# Shaping a minibinder against a B30.2/SPRY domain

The target is a B30.2/SPRY domain-containing protein from Hyphomonas sp.: MSNGNTVVTTTNADFYGAAGTIGASSGKYYWEVKLTTSTYSFVGVDYNPGESFRNNTSSNTAHTYLIYPGNGSIYHNSAITSYGSAYSQGDIVGIAMDLDNSKLYFRKNGDAWFNSGDPTSGSTGTGAFALTAGETYFPFVGDSTSGYGAVTSTNFGNGFFGTTAISSEGTNASNNGKFEYDVPTGYTALSTKGLNE

The starting design is a 79-residue minibinder: SKKVGINFWLDVDGKQYFIYASVVFPDESLSLQEMERKTLKFLKKNIDEIKRKILESGKKEGEFSMKNDEFKMKLEFYQ

Folding the sequences together gives this model.
């Protein structure tokens, strides 16, 4: 059985969002996306995958919240916001989504969260990018307009990026999911399908 | 109430549709995993009726609702 859309290949300006995933409206979730071939894939979350599919959308809409790994900026609602720094090929995008407080955080590998972020800061949202409250959010990967057949591999908690096992296992107080890096306290895997159960 | 969403591809009469199912559970005590399991079970049980509704609509895209004792579901479909 496949783990849903854990490996995604995108092409320039086409919608290839991570269909076959679960969306949540509450709780705190962590997952990892490996930039397998390049830094050209947008990575983040989407609360309107139907509209994204219909419009063949790969970035910068009101319902998508996407980091561009080429420079670490967040694309959302026709704005580009300086947020983190550039990733390199093979780096892992860490995503912490606090839907209880409508906060989104990104990091590179096991480094400090971008923008001095603290995913455990609750409603304070230290270093967070704010999400629209009350929506149901899905993991999303898309193509950049300068992108070029990019491949990402998502670990939703089964301990793999595609067929490649994580090289080490971070802590995870929830006991739900196996990830390369430490899961922030209070966070869990987004989907049980990623747990080999 | 709590919400969960599921996306999937569905073949209906030789045509592929992208399906976005939005589910509202009144029971706020449910975990995401419990909501996922209940939703997937419902979709599996009712997949033939879902295909029939899409086919009978004659539309390339649209939406309709389904429910049971535990939740309400809106299904959007796009060819």
């Amino acid at each position: 059985m496949s783990n849903g859309n854990t490996v995604v290949t995108t092409t320039n300006a086409d919608f290839y969002g991570a269909a076959g995933t679960i969306g949540a409206s509450s709780g705190k979730y962590y997952w990892e996306v490996k930039l397998t071939t390049s830094t050209y894939s947008f990575v983040g979350v989407d609360y309107n995958p139907g509209e994204s599919f219909r419009n063949n959308t790969s970035s910068n809409t009101a319902h998508t919240y996407l980091i561009y790994p080429g420079n670490g900026s967040i694309y959302h609602n026709s704005a580009i916001t300086s947020y983190g720094s550039a990733y390199s090929q093979g780096d892992i995008v860490g995503i912490a989504m606090d839907l209880d407080n409508s906060k989104l955080y990104f990091r590179k590998n096991g480094d400090a969260w971008f923008n001095s972020g603290d995913p455990t800061s609750g409603s304070t949202g230290t270093g967070a990018f704010a999400l629209t409250a009350g929506e149901t959010y899905f993991p999303f990967v898309g193509d950049s307009t300068s992108g070029y057949g990019a491949v990402t591999s998502t670990n939703f908690g089964n301990g793999f990026f595609g067929t490649t096992a994580i090289s080490s296992e971070g802590t995870n107080a929830s006991n739900n999911g196996k990830f390369e890096y430490d899961v922030p306290t209070g966070y869990t895997a987004l989907s049980t399908k990623g747990l080999n159960e | 109430s709590k919400k969960v969403g599921i996306n999937f591809w569905l073949d209906v009469d030789g045509k592929q549709y992208f399906i976005y199912a939005s589910v509202v559970f009144p029971d706020e005590s449910l975990s995401l995993q419990e909501m996922e399991r209940k939703t997937l079970k419902f979709l599996k049980k009712n997949i033939d009726e879902i295909k029939r509704k899409i086919l009978e609509s004659g539309k390339k895209e649209g939406e309709f609702s389904m429910k049971n004792d535990e939740f309400k579901m809106k299904l959007e479909f796009y060819q």

The site centers on an exposed target strand, T21 to G23, which pairs backbone to backbone with the binder's first strand. On one side, the binder's sheet covers target P49, F53 and F138 and reaches R54. On the other, its helix lies against target I22, A24 and Y29.

All structures and binding outcomes here are computed, and none has been checked by experiment. Each candidate is built from, and compared with, the best design so far, called the incumbent.

## The helix and the edge of the sheet

L40S is predicted to be neutral. Neither leucine nor serine at this helix position holds a lasting contact with the target. Binder V4 loses touch with target I22, and binder E36 drops its hydrogen bond to target T192, with no apparent cost. The starting design remains the incumbent.

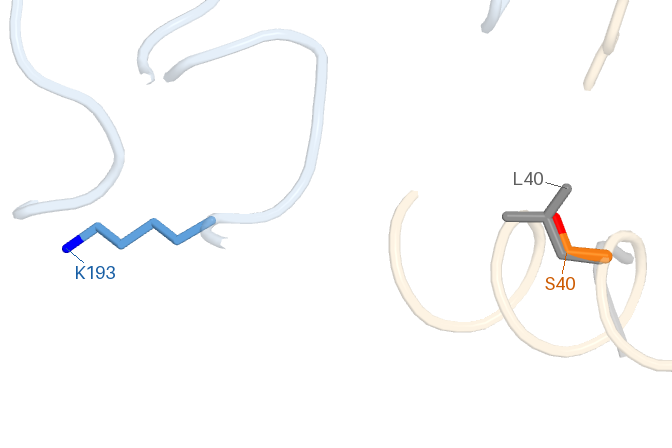
L40S near target K193, with the old side chain in gray, the new one in orange and target residues in blue. In every panel, a dashed line is a polar contact in that particular model; the text goes by what most predictions agree on, which may be fewer bonds.

E61A is predicted to weaken binding and is set aside. The glutamate, on the binder's third strand, forms a salt bridge with target R54. Alanine has neither the charge nor the reach to replace it, which likely explains the loss.

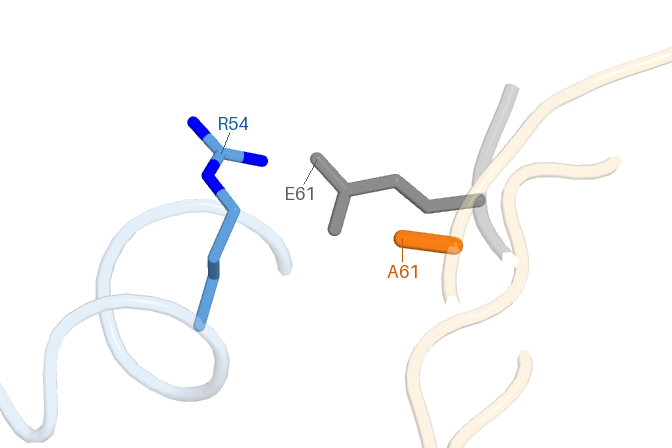
E61A beside target R54.

## The face of the sheet

V4I+F18M+Q79V is expected to leave affinity about the same. On the first strand, isoleucine meets target I22 just as valine does. On the second, F18 covers target A19, P49 and F53, while methionine keeps only F53, and the change at the binder's tail removes a faint touch on F53. Binder Y20 trades target F138 for G50 and a hydrogen bond to the P49 backbone. Gains and losses may cancel, and the incumbent stays.

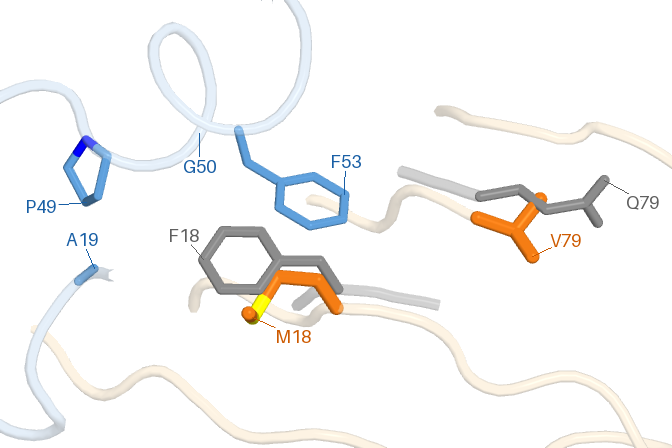
F18M and Q79V with target A19, P49, G50 and F53.

Y20W is predicted to be neutral. The larger ring on the second strand keeps tyrosine's contacts with target P49 and F138 and adds N48 and G50. Covering more surface brings no evident reward, and the mutation is not kept.

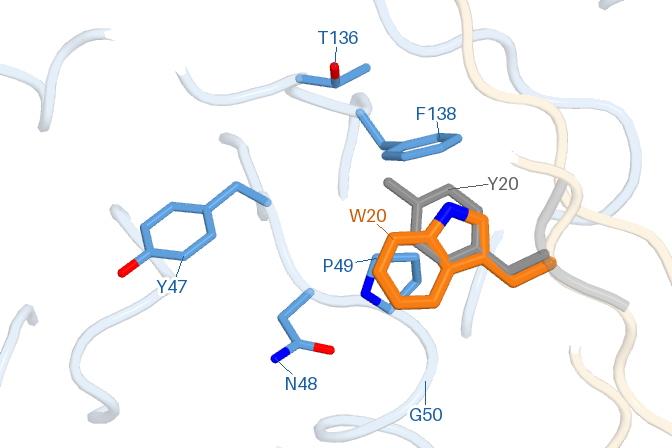
Y20W among target N48, P49, G50 and F138.

## The start of the helix

L32W is expected to reduce affinity. Leucine rests against target I22, A24 and Y29. Tryptophan keeps these, reaches target L190 and hydrogen-bonds to its backbone, while binder E36 loses its bond to target T192. The contacts alone do not explain the decline, though the bulky ring may fit poorly where leucine sits comfortably. L32 stays.

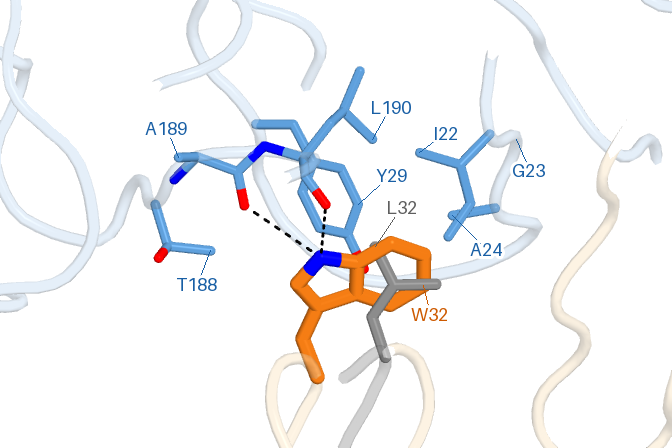
L32W against target I22, A24, Y29 and L190.

## The pairing strand and its neighbors

W9F is predicted to strengthen binding and becomes the incumbent. Both rings lie against target F53, and the only other change is the loss of the hydrogen bond from binder E36 to target T192, so the gain has no obvious source in the contacts. Perhaps the smaller ring settles more easily beside F53 while preserving the aromatic pairing.

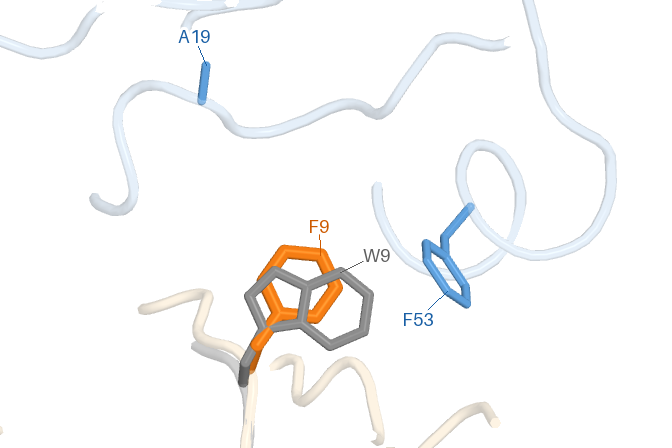
W9F with target A19 and F53.

N7V is expected to enhance affinity and is carried forward with W9F. In the incumbent, asparagine pairs with the backbone of target T21 and sets its polar side chain against target P49 and F138. Valine keeps those contacts and adds target A19 and a backbone hydrogen bond with G20. Binder L40 also reaches target G194. Valine probably suits this spot twice over: its branched shape favors a strand, and it spares the interface the cost of burying an amide against nonpolar rings.

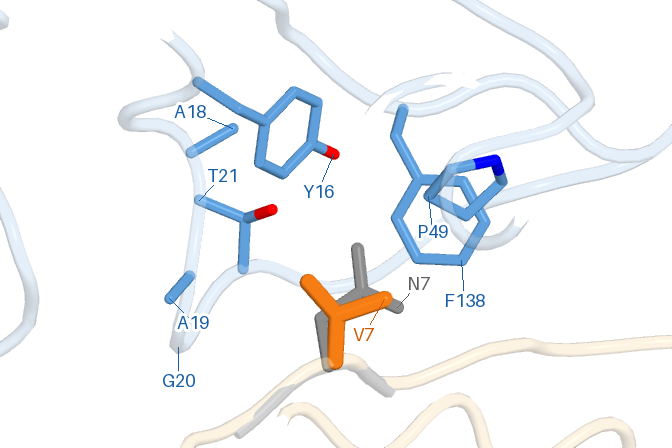
N7V amid target A19, G20, T21, P49 and F138.

F9L+R37K+E61Y is predicted to diminish binding sharply and is dropped. Leucine on the first strand loses phenylalanine's hold on target A19 and F53. Tyrosine still touches target R54 but cannot form the salt bridge, and helix position 37 stays clear of the target with either side chain. Binder V7 also loses its backbone bond to target G20. The missing salt bridge echoes E61A and the missing ring may add to it, but their shares cannot be separated.

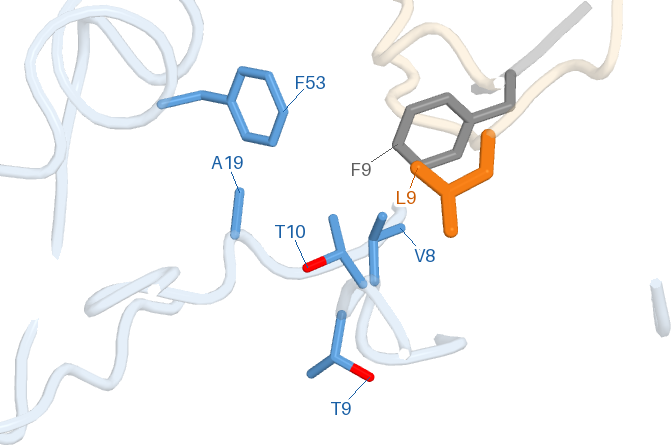
F9L near target T9, A19 and F53.

V4N+F8T+Y20F is predicted to be strongly deleterious and is discarded. In the incumbent, V4 touches target I22, F8 touches target M1, and Y20 covers target P49 and F138. The candidate cannot be placed on the target with any confidence, so its contacts are unknown. Replacing two hydrophobic residues of the pairing strand with polar ones could unsettle that strand, though no single mutation can be blamed.

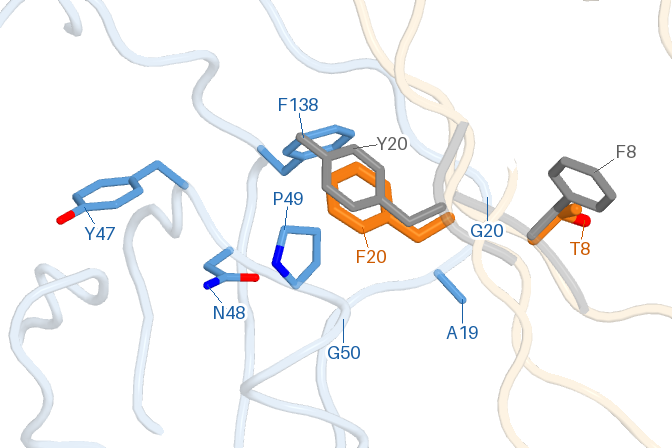
Y20F and F8T with target A19, G20, P49 and F138.

E76S is expected to make little difference to affinity and is not kept. This fourth-strand position makes no sustained contact with the target before or after. Small rearrangements elsewhere, such as binder F9 leaving target A19, appear not to matter.

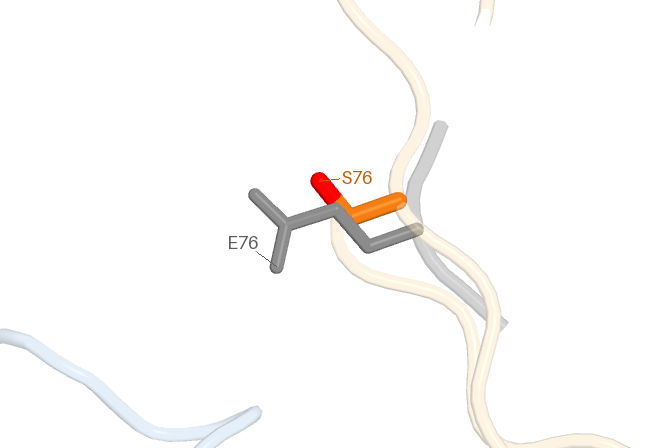
E76S, with no target residue close enough to be drawn.

V4I, now on its own, is predicted to be neutral. Both branched hydrophobic residues lean on target I22, and the extra carbon finds no new partner. The incumbent keeps valine.

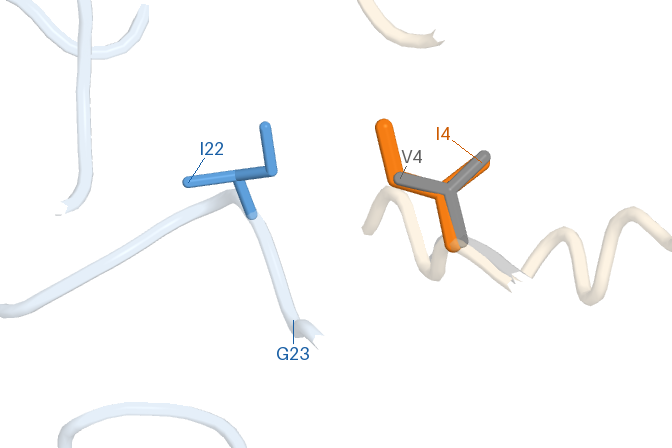
V4I beside target I22 and G23.

## Across the sheet and helix

Y20L+E36A+E63S is predicted to boost binding, and all three mutations join the incumbent. Leucine on the second strand keeps tyrosine's contacts with target P49 and F138. Alanine on the helix still touches target I22 but gives up glutamate's contact with target S191 and its hydrogen bond to the G194 backbone. Position 63, on the third strand, is away from the target in both forms.

The binder also settles into a different position: its Q33 hydrogen-bonds to the backbone of target A189, and its L40 moves from target G194 to F15, while its V7 loses the bond to target G20. Smaller side chains may allow a better seating, but the credit belongs to the set as a whole.

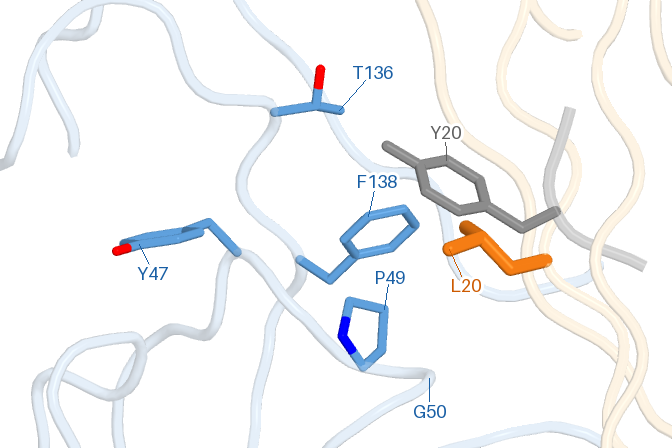
Y20L with target P49, G50 and F138.

L10Y is predicted to leave binding essentially unchanged and is passed over. Although it sits on the pairing strand, neither side chain engages the target consistently. Binder L40 slips off target F15 without a clear penalty.

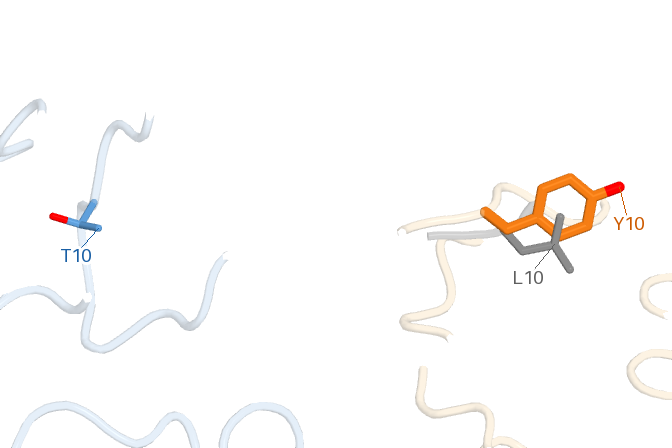
L10Y near target T10.

## Along the helix

R37E+K44R+K51R is expected to have a neutral effect on affinity. On the helix, R37 only grazes target T192, K44 lies against target Y16, and K51 is out of contact. None of the replacements holds on to the target. The binder shifts, losing the bond from its Q33 to target A189 and the contacts of its L40 and L43 with target F15, which suggests these are dispensable. The incumbent stands.

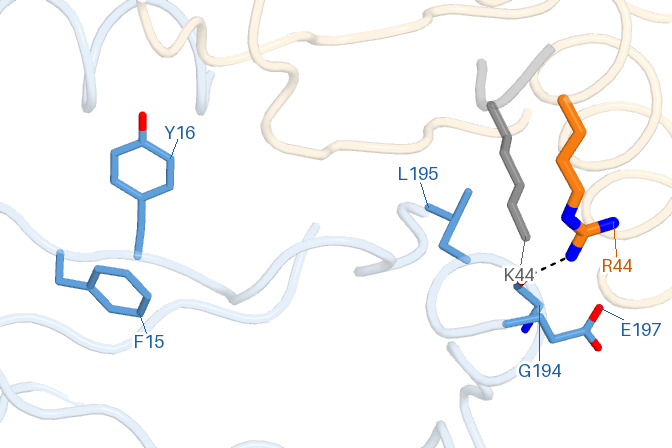
K44R near target F15 and Y16.

L32W, applied to the current incumbent, is predicted to weaken binding greatly. Tryptophan again keeps leucine's partners, target I22, A24 and Y29, this time adding L190, S191 and a hydrogen bond to the G23 backbone. Binder Q33 loses its bond to target A189, but the previous candidate loses that too without harm. With the same direction of effect in two backgrounds, excess bulk is the likelier cause, and leucine is retained.

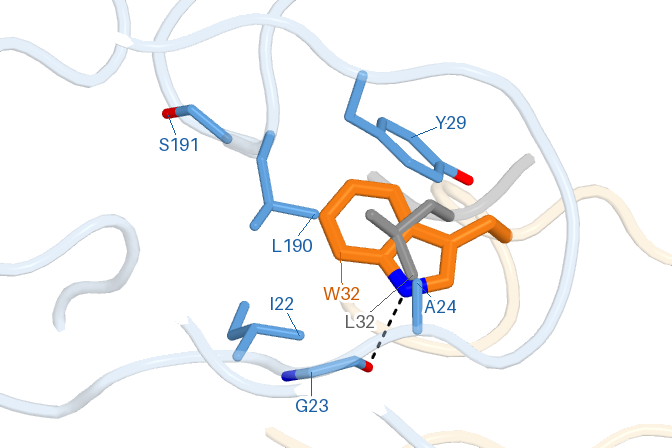
L32W among target I22, G23, A24, Y29, L190 and S191.

K44W is predicted to be neutral and is not adopted. Tryptophan gives up lysine's contact with target Y16 and merely brushes target M1, while binder L40 and L43 leave target F15. The large ring seems to find no useful surface at this edge.

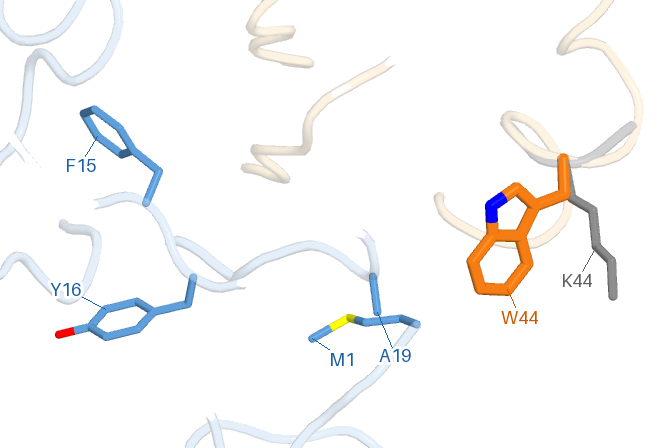
K44W with target M1, F15 and Y16.

K44D is expected to leave affinity much as it is, so lysine stays. The short, negative side chain does not reach target Y16, and binder L43 loses target F15. Tolerance of arginine, tryptophan and aspartate suggests that position 44 contributes little.

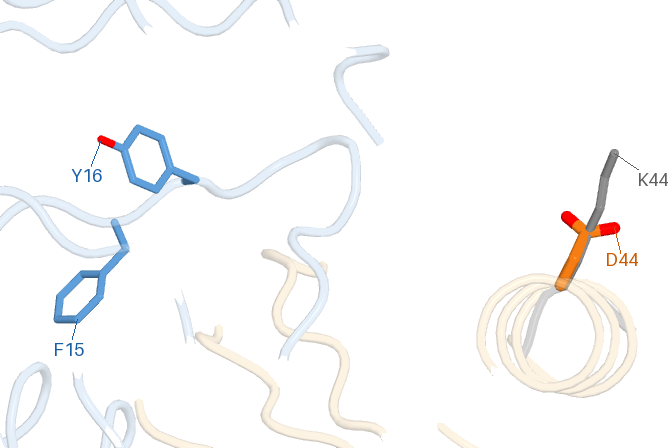
K44D beside target F15 and Y16.

## The whole interface

The best design carries N7V+W9F+Y20L+E36A+E63S. It is predicted to bind far better than the starting design, with a confidently modelled interface.

Its sequence is: SKKVGIVFFLDVDGKQYFILASVVFPDESLSLQEMARKTLKFLKKNIDEIKRKILESGKKEGSFSMKNDEFKMKLEFYQ

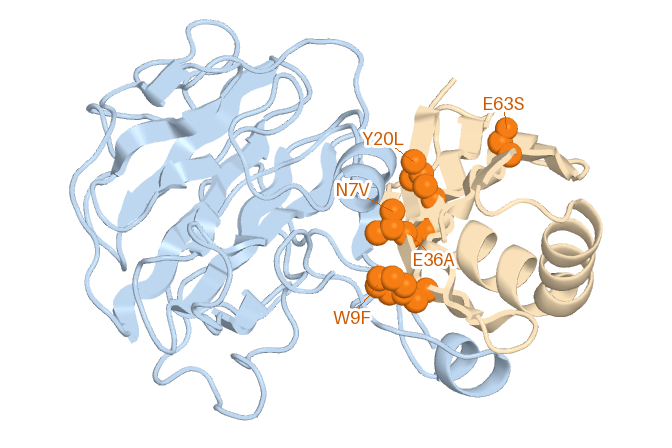
The final complex, with the target in pale blue, the binder in pale orange and side chains that differ from the start as orange spheres.

The predictions favor a binder that pairs its first strand with target T21 and G23 and backs that pairing with nonpolar side chains of moderate size. Binder position 7 favors valine over asparagine against target P49 and F138, and position 9 favors phenylalanine over tryptophan beside target F53. Position 32 prefers leucine to tryptophan at target I22, A24 and Y29, and position 61 favors glutamate opposite target R54. Leucine at 20 and alanine at 36 fit well, though they are supported only as a set with serine at 63. Binder F18 and Y78 also cover target F53, but neither is tested alone.

The predictions argue against removing the charge at 61 or crowding position 32, and, less certainly, against losing the ring at 9 or making positions 4 and 8 polar. The substitutions tried at 10, 40, 44 and 76 change little. Extra contacts alone are a poor guide here: at the center of this site, the models appear to reward fit over bulk.